Shaping a minibinder against a Mucilaginibacter nucleotidyltransferase family protein

The target is a nucleotidyltransferase family protein from Mucilaginibacter, possibly just one domain of it, and the binder is an 87-residue miniprotein.

Target sequence: MVCNKAIFQSSEFINLCKLHKVKELYAFGSVARGTDNEASDIDLIVEIDELNPISKGKLLLSLFNKFEAYFNKKVDLLTVDSVQNPVLEEYIGTSKEIVYARD

Starting binder: NNKEKKKIGELTPEEAEEKFKEYLLAYGFRLSDIPRQKEKILEILRKAGENEEEFLRELAKMGEPEFVEFVRKHPEVFEVIKERARQ

Modelled complex:
């Protein structure tokens, strides 16, 4: 396991979430199962508190770039709405873990 | 940001690419799929020319009807796609 609780509890990580209006963030895939290694991507699902789709897209791209720098790994960043695909829901729904929630 | 909004025709290639990615993410495409989806969308534009109705008709064939509605609802998306294709 490469991604532990501390990496999701750092002030840097928390500030990135706050600056990008994150309401909730979940890990899924190998990180959520605890089977991640040095080669693993970081699989995340985010809910951003922004109703304007264009503004949300800007926040998503910025957050993606900041997370790749922070984790020093490739990041797959999905939104809550985008996971309504049945195949993707099946893959994600049984192995996701909350890693950030706004107060 | 308090600076004035840039006109789409004044976007650098990097800025147009960034906005194109932002719009695809706004709709809900996965980041890993964006290169492939961009290629498909640009090819559709080449077939339709810069005719919006023809572009939307061909775009519907991607199997993403909600994306067609997204483009229709946000006219700046089509303009950025056209600018990106010109560069």
């Amino acid at each position: 396991m490469v991604c532990n609780k501390a990496i999701f509890q750092s002030s840097e990580f928390i500030n990135l979430c706050k600056l990008h209006k994150v309401k909730e963030l979940y890990a899924f895939g190998s990180v959520a199962r605890g089977t991640d290694n040095e080669a693993s991507d970081i699989d995340l699902i985010v809910e951003i508190d922004e109703l304007n789709p264009i503004s949300k897209g800007k926040l998503l791209l910025s957050l993606f770039n900041k997370f790749e720098a922070y984790f020093n790994k490739k990041v797959d960043l999905l939104t809550v709405d985008s996971v309504q695909n049945p195949v993707l829901e099946e893959y994600i729904g049984t192995s996701k873990e909350i890693v950030y929630a706004r107060d | 940001n308090n600076k004035e909004k840039k006109k789409i025709g004044e976007l650098t290639p990097e800025e147009a690419e960034e906005k194109f990615k932002e719009y695809l993410l706004a709709y809900g495409f996965r980041l890993s799929d964006i290169p492939r989806q961009k290629e498909k969308i640009l090819e559709i534009l080449r077939k339709a020319g810069e005719n919006e109705e023809e572009f939307l008709r061909e775009l519907a064939k991607m199997g993403e009807p909600e994306f067609v509605e997204f483009v229709r609802k946000h006219p700046e998306v089509f303009e950025v796609i056209k600018e990106r294709a010109r560069q």

The site on the target spans a helical stretch, including Pro53, Ile54, Gly57, Lys58, Leu60, Leu61 and Phe64, and a strand running from Val75 to Leu78. Every structure and outcome here is computed rather than measured, so even plausible effects on binding remain predictions. In each round, a script mutates the best design so far, called the parent, and the variant is compared with it.

1. What does K21M do in the binder's first helix? Lys21 only grazes the target's Leu61. The variant ranks far lower, and the model cannot place it reliably on the target. Methionine would seem a reasonable neighbor for leucine, and the contacts do not explain the drop. The starting design remains the parent.

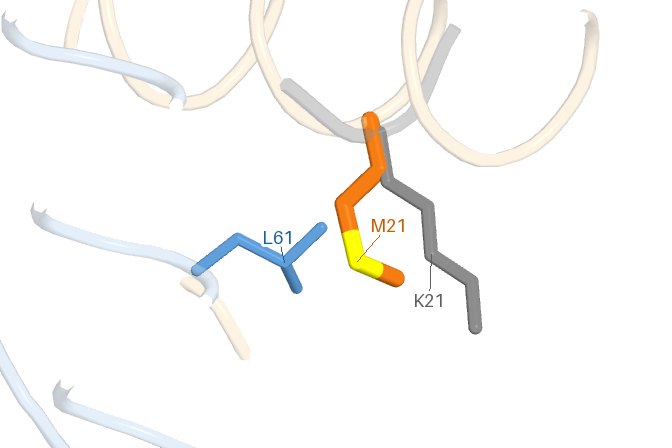
K21M beside the target's Leu61, with the old side chain in gray, the new one in orange and target residues in blue. These views use one predicted model apiece and draw its polar contacts as dashes; the description keeps to bonds found in a majority of the models.

2. How does L31I fare in the second helix? The binder's Leu31 rests against the target's Phe64. The variant comes out ahead in the prediction and becomes the parent. Ile31 touches the same ring, so any advantage may lie in how its branched shape fits there.

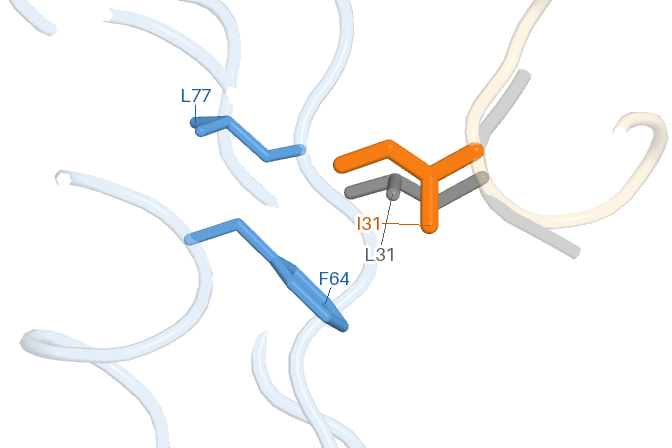
L31I with the target's Phe64 and Leu77.

3. What happens when K21M, L25F and I31P arrive together? In the parent, Lys21 brushes the target's Leu61, Leu25 lies against Leu60 and Leu61, and Ile31 meets Phe64. The modelled interface improves, and all three mutations carry forward. Met21 now settles against Leu61, Phe25 extends its reach to Phe64, and Pro31 adds Asp76 and Leu77. Meanwhile, the binder's Glu22 loses Gly57, and its Ala26 loses Pro53 and Ile54. Fuller coverage of the hydrophobic patch probably outweighs those losses, but no single mutation can take the credit. Notably, K21M does badly on its own, so its effect may depend on its neighbors.

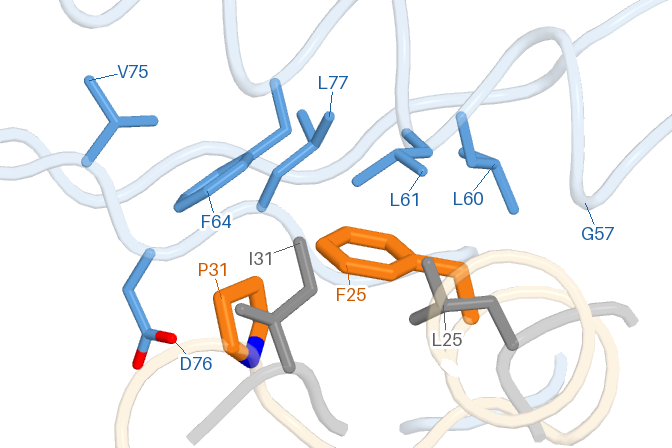
L25F and I31P among the target's Leu60, Leu61, Phe64, Asp76 and Leu77.

4. How do F25M, S32N and F70Y work as a set? The binder's Phe25 covers the target's Leu60, Leu61 and Phe64, Ser32 hydrogen-bonds to Asp76, including through the backbone, and Phe70 touches Ile54. This combination falls far behind in the prediction and is dropped. No dependable bound structure emerges. Losing the ring at 25 or disturbing the bonds at 32 could be responsible, but the three effects cannot be separated.

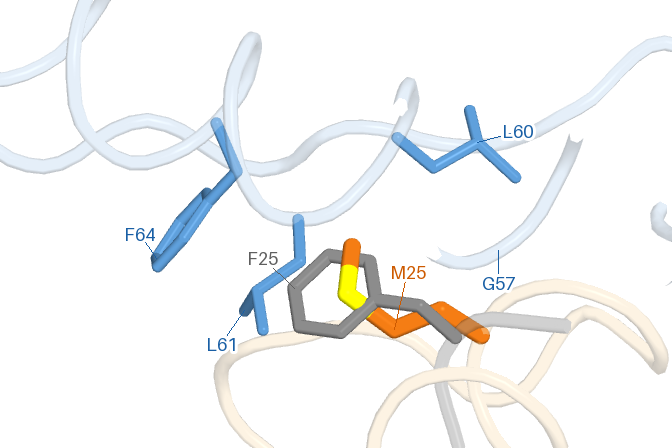
F25M with the target's Gly57, Leu60, Leu61 and Phe64.

5. What about a larger ring, through F25W? The parent's Phe25 sits against the target's Leu60, Leu61 and Phe64. Tryptophan underperforms in silico, so phenylalanine stays. Trp25 keeps those partners and adds Gly57 and Leu77, while the binder's Ala26 regains Ile54. However, its Glu22 loses Leu61 and its Arg30 loses Leu78. The bulkier ring seems to win contacts at its neighbors' expense.

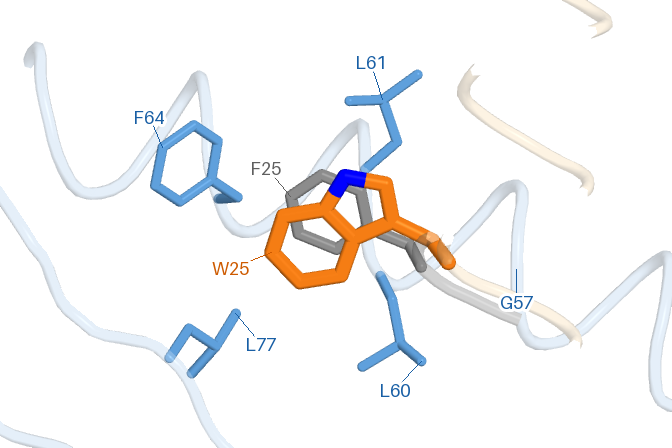
F25W with the target's Gly57, Leu60, Leu61, Phe64 and Leu77.

6. How does the same position respond to F25Q? Phe25's partners on the target, Leu60, Leu61 and Phe64, are all nonpolar. The variant ranks far below the parent and is set aside. Its placement becomes uncertain, plausibly because glutamine gives up the ring's broad surface and brings an amide to side chains that cannot hydrogen-bond with it.

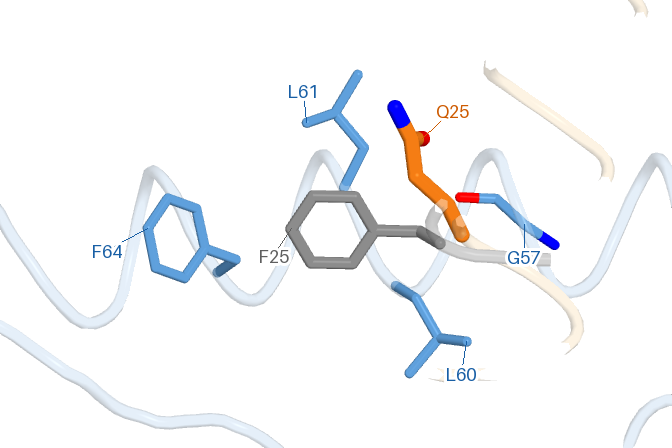
F25Q with the target's Gly57, Leu60, Leu61 and Phe64.

7. What follows from exchanging rings with Y23H? Tyr23, in the binder's first helix, leans on the target's Ile54. The histidine version outperforms the parent in silico and replaces it. His23 holds on to Ile54, the binder's Ala26 recovers its contact with that residue, and its His74 picks up Pro53. A smaller ring may let this end of the interface close more snugly.

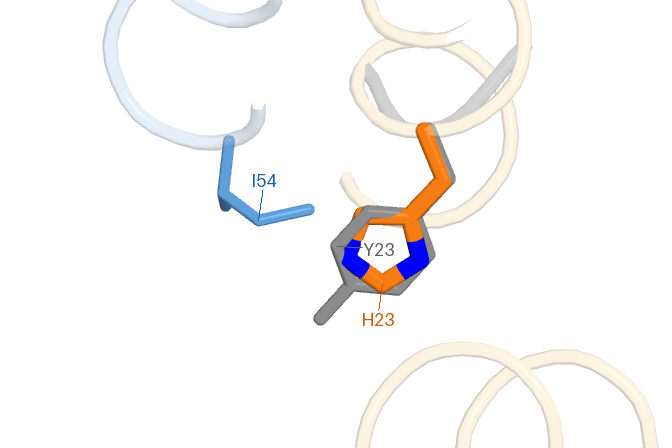
Y23H next to the target's Ile54.

8. Does K40R make a difference? Lys40, in the binder's second helix, has no lasting contact with the target. The variant ranks about level with the parent, which is kept. Arg40 finds no steady partner either, as might be expected when one positive side chain replaces another away from the interface.

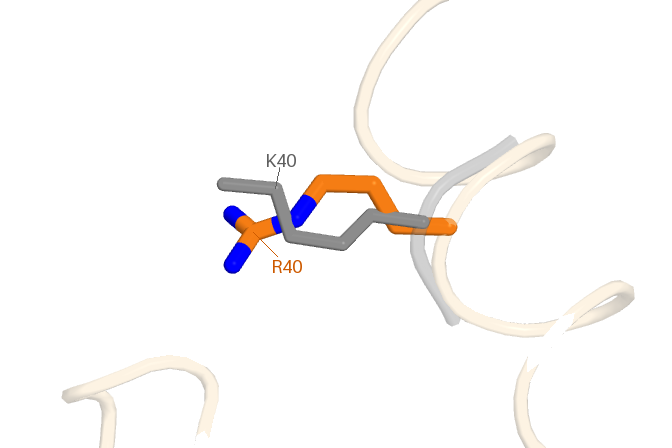
K40R, with no target residue near enough to be drawn.

9. What comes of combining F25I, R30Y and P31H? The binder's Phe25 lies on the target's Leu60, Leu61 and Phe64, Arg30 forms a salt bridge with Asp76 and touches Leu78, and Pro31 meets Phe64 and Leu77. The variant comes out far behind in the prediction, leaving the parent in place. The model finds no convincing way to dock it. Removing a salt bridge while reshaping two hydrophobic contacts may be too much, though no one mutation can be blamed.

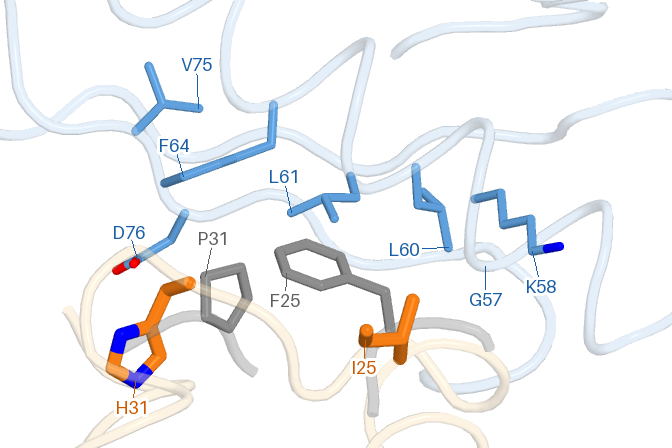
F25I and P31H near the target's Leu60, Leu61, Phe64, Val75 and Asp76.

10. What does E22L bring to the first helix? The binder's Glu22 lies along the target's Lys58 and Leu61. Leucine ranks much lower and is not kept. The complex no longer has a trustworthy arrangement. Glutamate may suit this spot because its carbon stem can rest on Leu61 while its charge complements Lys58, although the parent shows no salt bridge there.

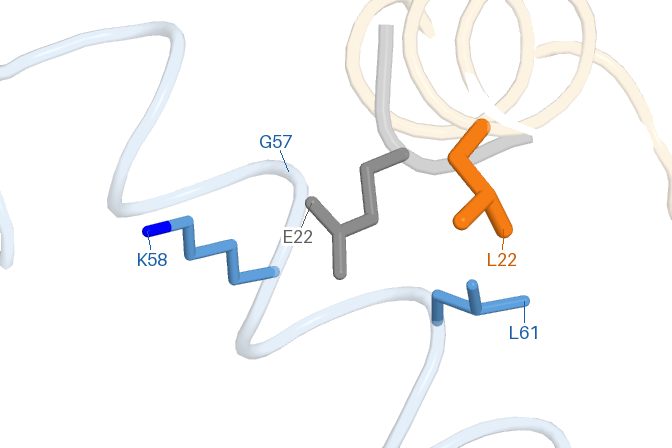
E22L laid onto the parent's pose, with the target's Gly57, Lys58 and Leu61.

11. How does R30N play out in the loop after the first helix? The binder's Arg30 pairs with the target's Asp76 and rests on Leu78. The modelled interface deteriorates, and arginine is retained. Asn30 still touches Leu78, but the salt bridge is gone, as is the backbone hydrogen bond from the binder's Ser32 to Asp76. The charge pair probably helps hold this segment against the strand.

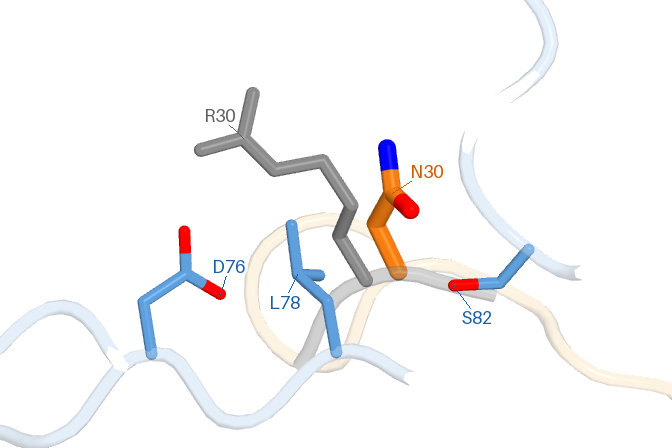
R30N with the target's Asp76, Leu78 and Ser82.

12. What is the effect of E22Y? The parent's Glu22 contacts the target's Lys58 and Leu61. Tyrosine underperforms by a wide margin in silico and is discarded. As with leucine, the model cannot settle on a binding position. Both replacements remove a negative charge and a slender, flexible side chain, and either feature could matter beside Lys58.

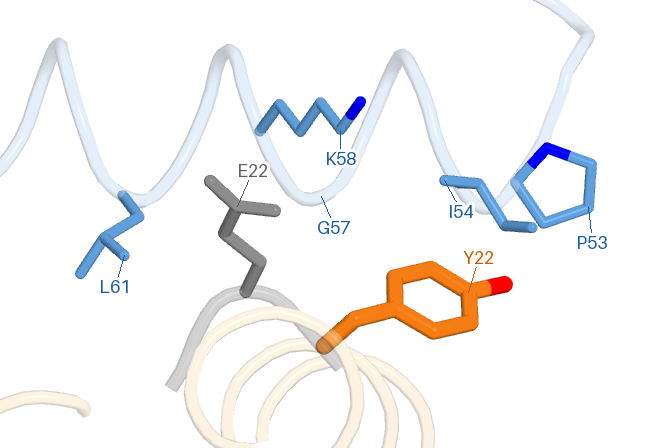
E22Y with the target's Pro53, Ile54, Gly57, Lys58 and Leu61.

13. Where do E18I, F25I and A26E take the first helix? The binder's Glu18 skims the target's Leu61, Phe25 covers Leu60, Leu61 and Phe64, and Ala26 touches Ile54. The trio ranks far lower, and none of it carries forward. There is no reliable complex to inspect. Isoleucine might cover less of the patch, and glutamate might crowd Ile54, but neither mutation is tested alone.

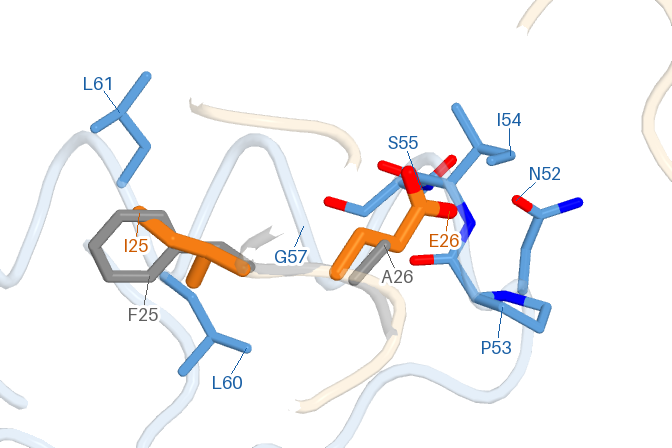
F25I and A26E laid onto the parent's pose, near the target's Pro53, Ile54, Gly57, Leu60 and Leu61.

14. How does H23L compare? The binder's His23 sits against the target's Ile54. The modelled interface deteriorates sharply, so histidine stays. Leu23 makes only glancing contact with Ile54, the binder's Ala26 and His74 both lose that residue, and its Ser32 loses the backbone bond to Asp76. Since tyrosine and histidine both reach Ile54 well, a flat ring may matter more here than hydrophobicity.

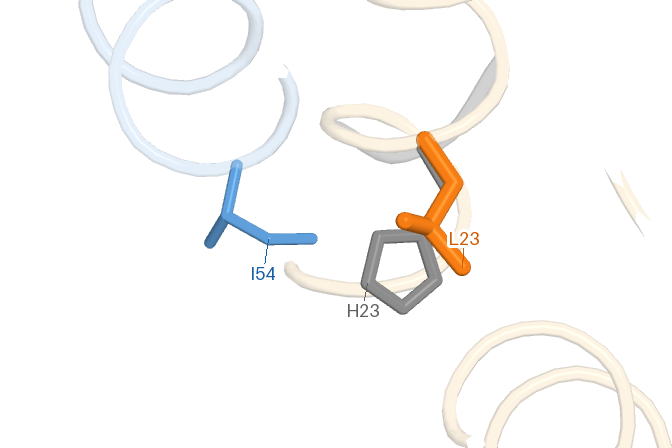
H23L next to the target's Ile54.

15. What happens when R30E reverses a charge? The binder's Arg30 makes a salt bridge to the target's Asp76 and lies against Leu78. The variant lands far behind in the prediction and is rejected. Glu30 keeps Leu78 but puts a negative charge close to Asp76, and the backbone bond from the binder's Ser32 again disappears. Repulsion likely explains why this costs more than neutral asparagine does.

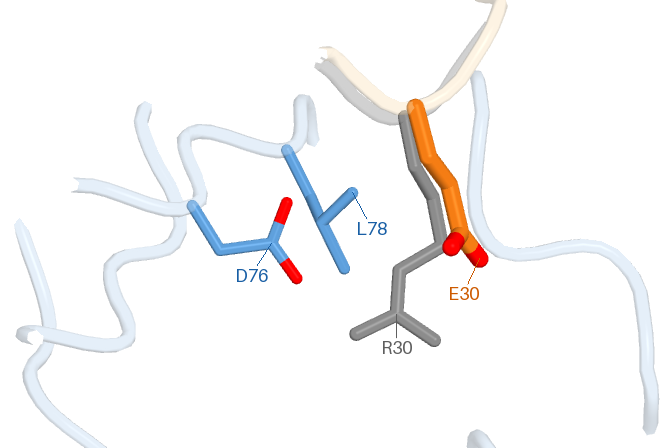
R30E with the target's Asp76 and Leu78.

16. What does H74Q change? His74, in a binder loop, touches the target's Pro53 and Ile54. Glutamine ranks lower, and the parent stands. Gln74 retains only Pro53, and the binder's Ala26 also loses Ile54, although its Glu22 gains Gly57. Thinner coverage of Ile54 is a plausible cause.

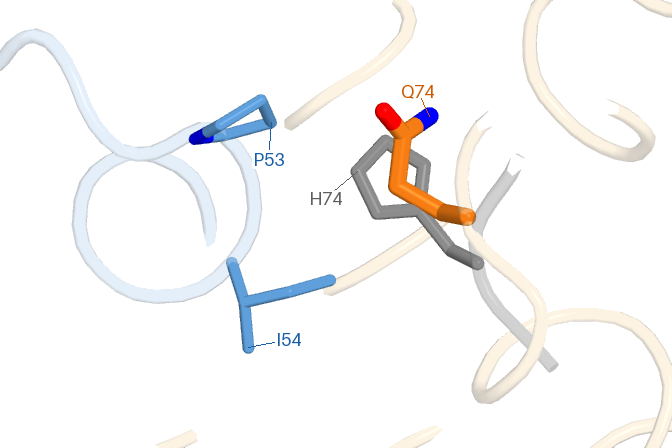
H74Q with the target's Pro53 and Ile54.

The best design overall is the one from round 7, which differs from the start by K21M, Y23H, L25F and L31P. It ranks far higher than the starting binder, and its interface is predicted with confidence.

Final binder: NNKEKKKIGELTPEEAEEKFMEHLFAYGFRPSDIPRQKEKILEILRKAGENEEEFLRELAKMGEPEFVEFVRKHPEVFEVIKERARQ

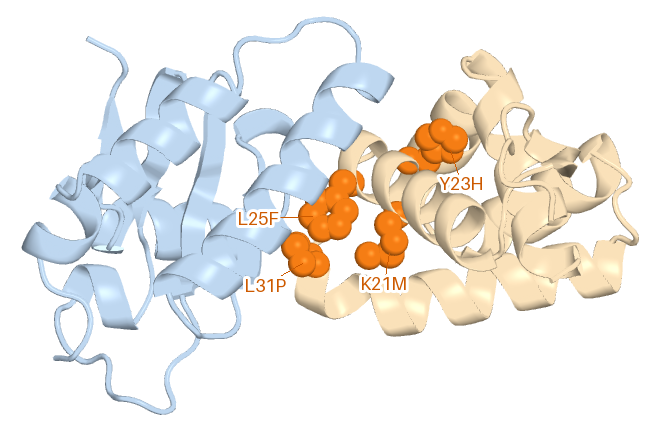
The whole final complex, with the target in pale blue, the binder in pale orange and side chains that differ from the start as orange spheres.

So what does this target want? The predictions favor hydrophobic cover for its Leu60, Leu61, Phe64 and Leu77, supplied by the binder's Phe25 with Met21 and Pro31, a trio whose benefit is seen only as a set. At position 25, phenylalanine does better than bulkier tryptophan and far better than polar glutamine.

Around the target's Pro53 and Ile54, they favor compact rings at binder positions 23 and 74, with small Ala26 alongside. At the target's Asp76, they favor a positive Arg30 and a backbone hydrogen bond from Ser32, and beside its Lys58 and Leu61 they favor keeping Glu22. The changes to avoid are a neutral or, especially, acidic residue at 30, leucine or tyrosine at 22, leucine at 23 and glutamine at 74. Even beside the target's nonpolar residues, a more hydrophobic side chain is no guarantee of better predicted binding.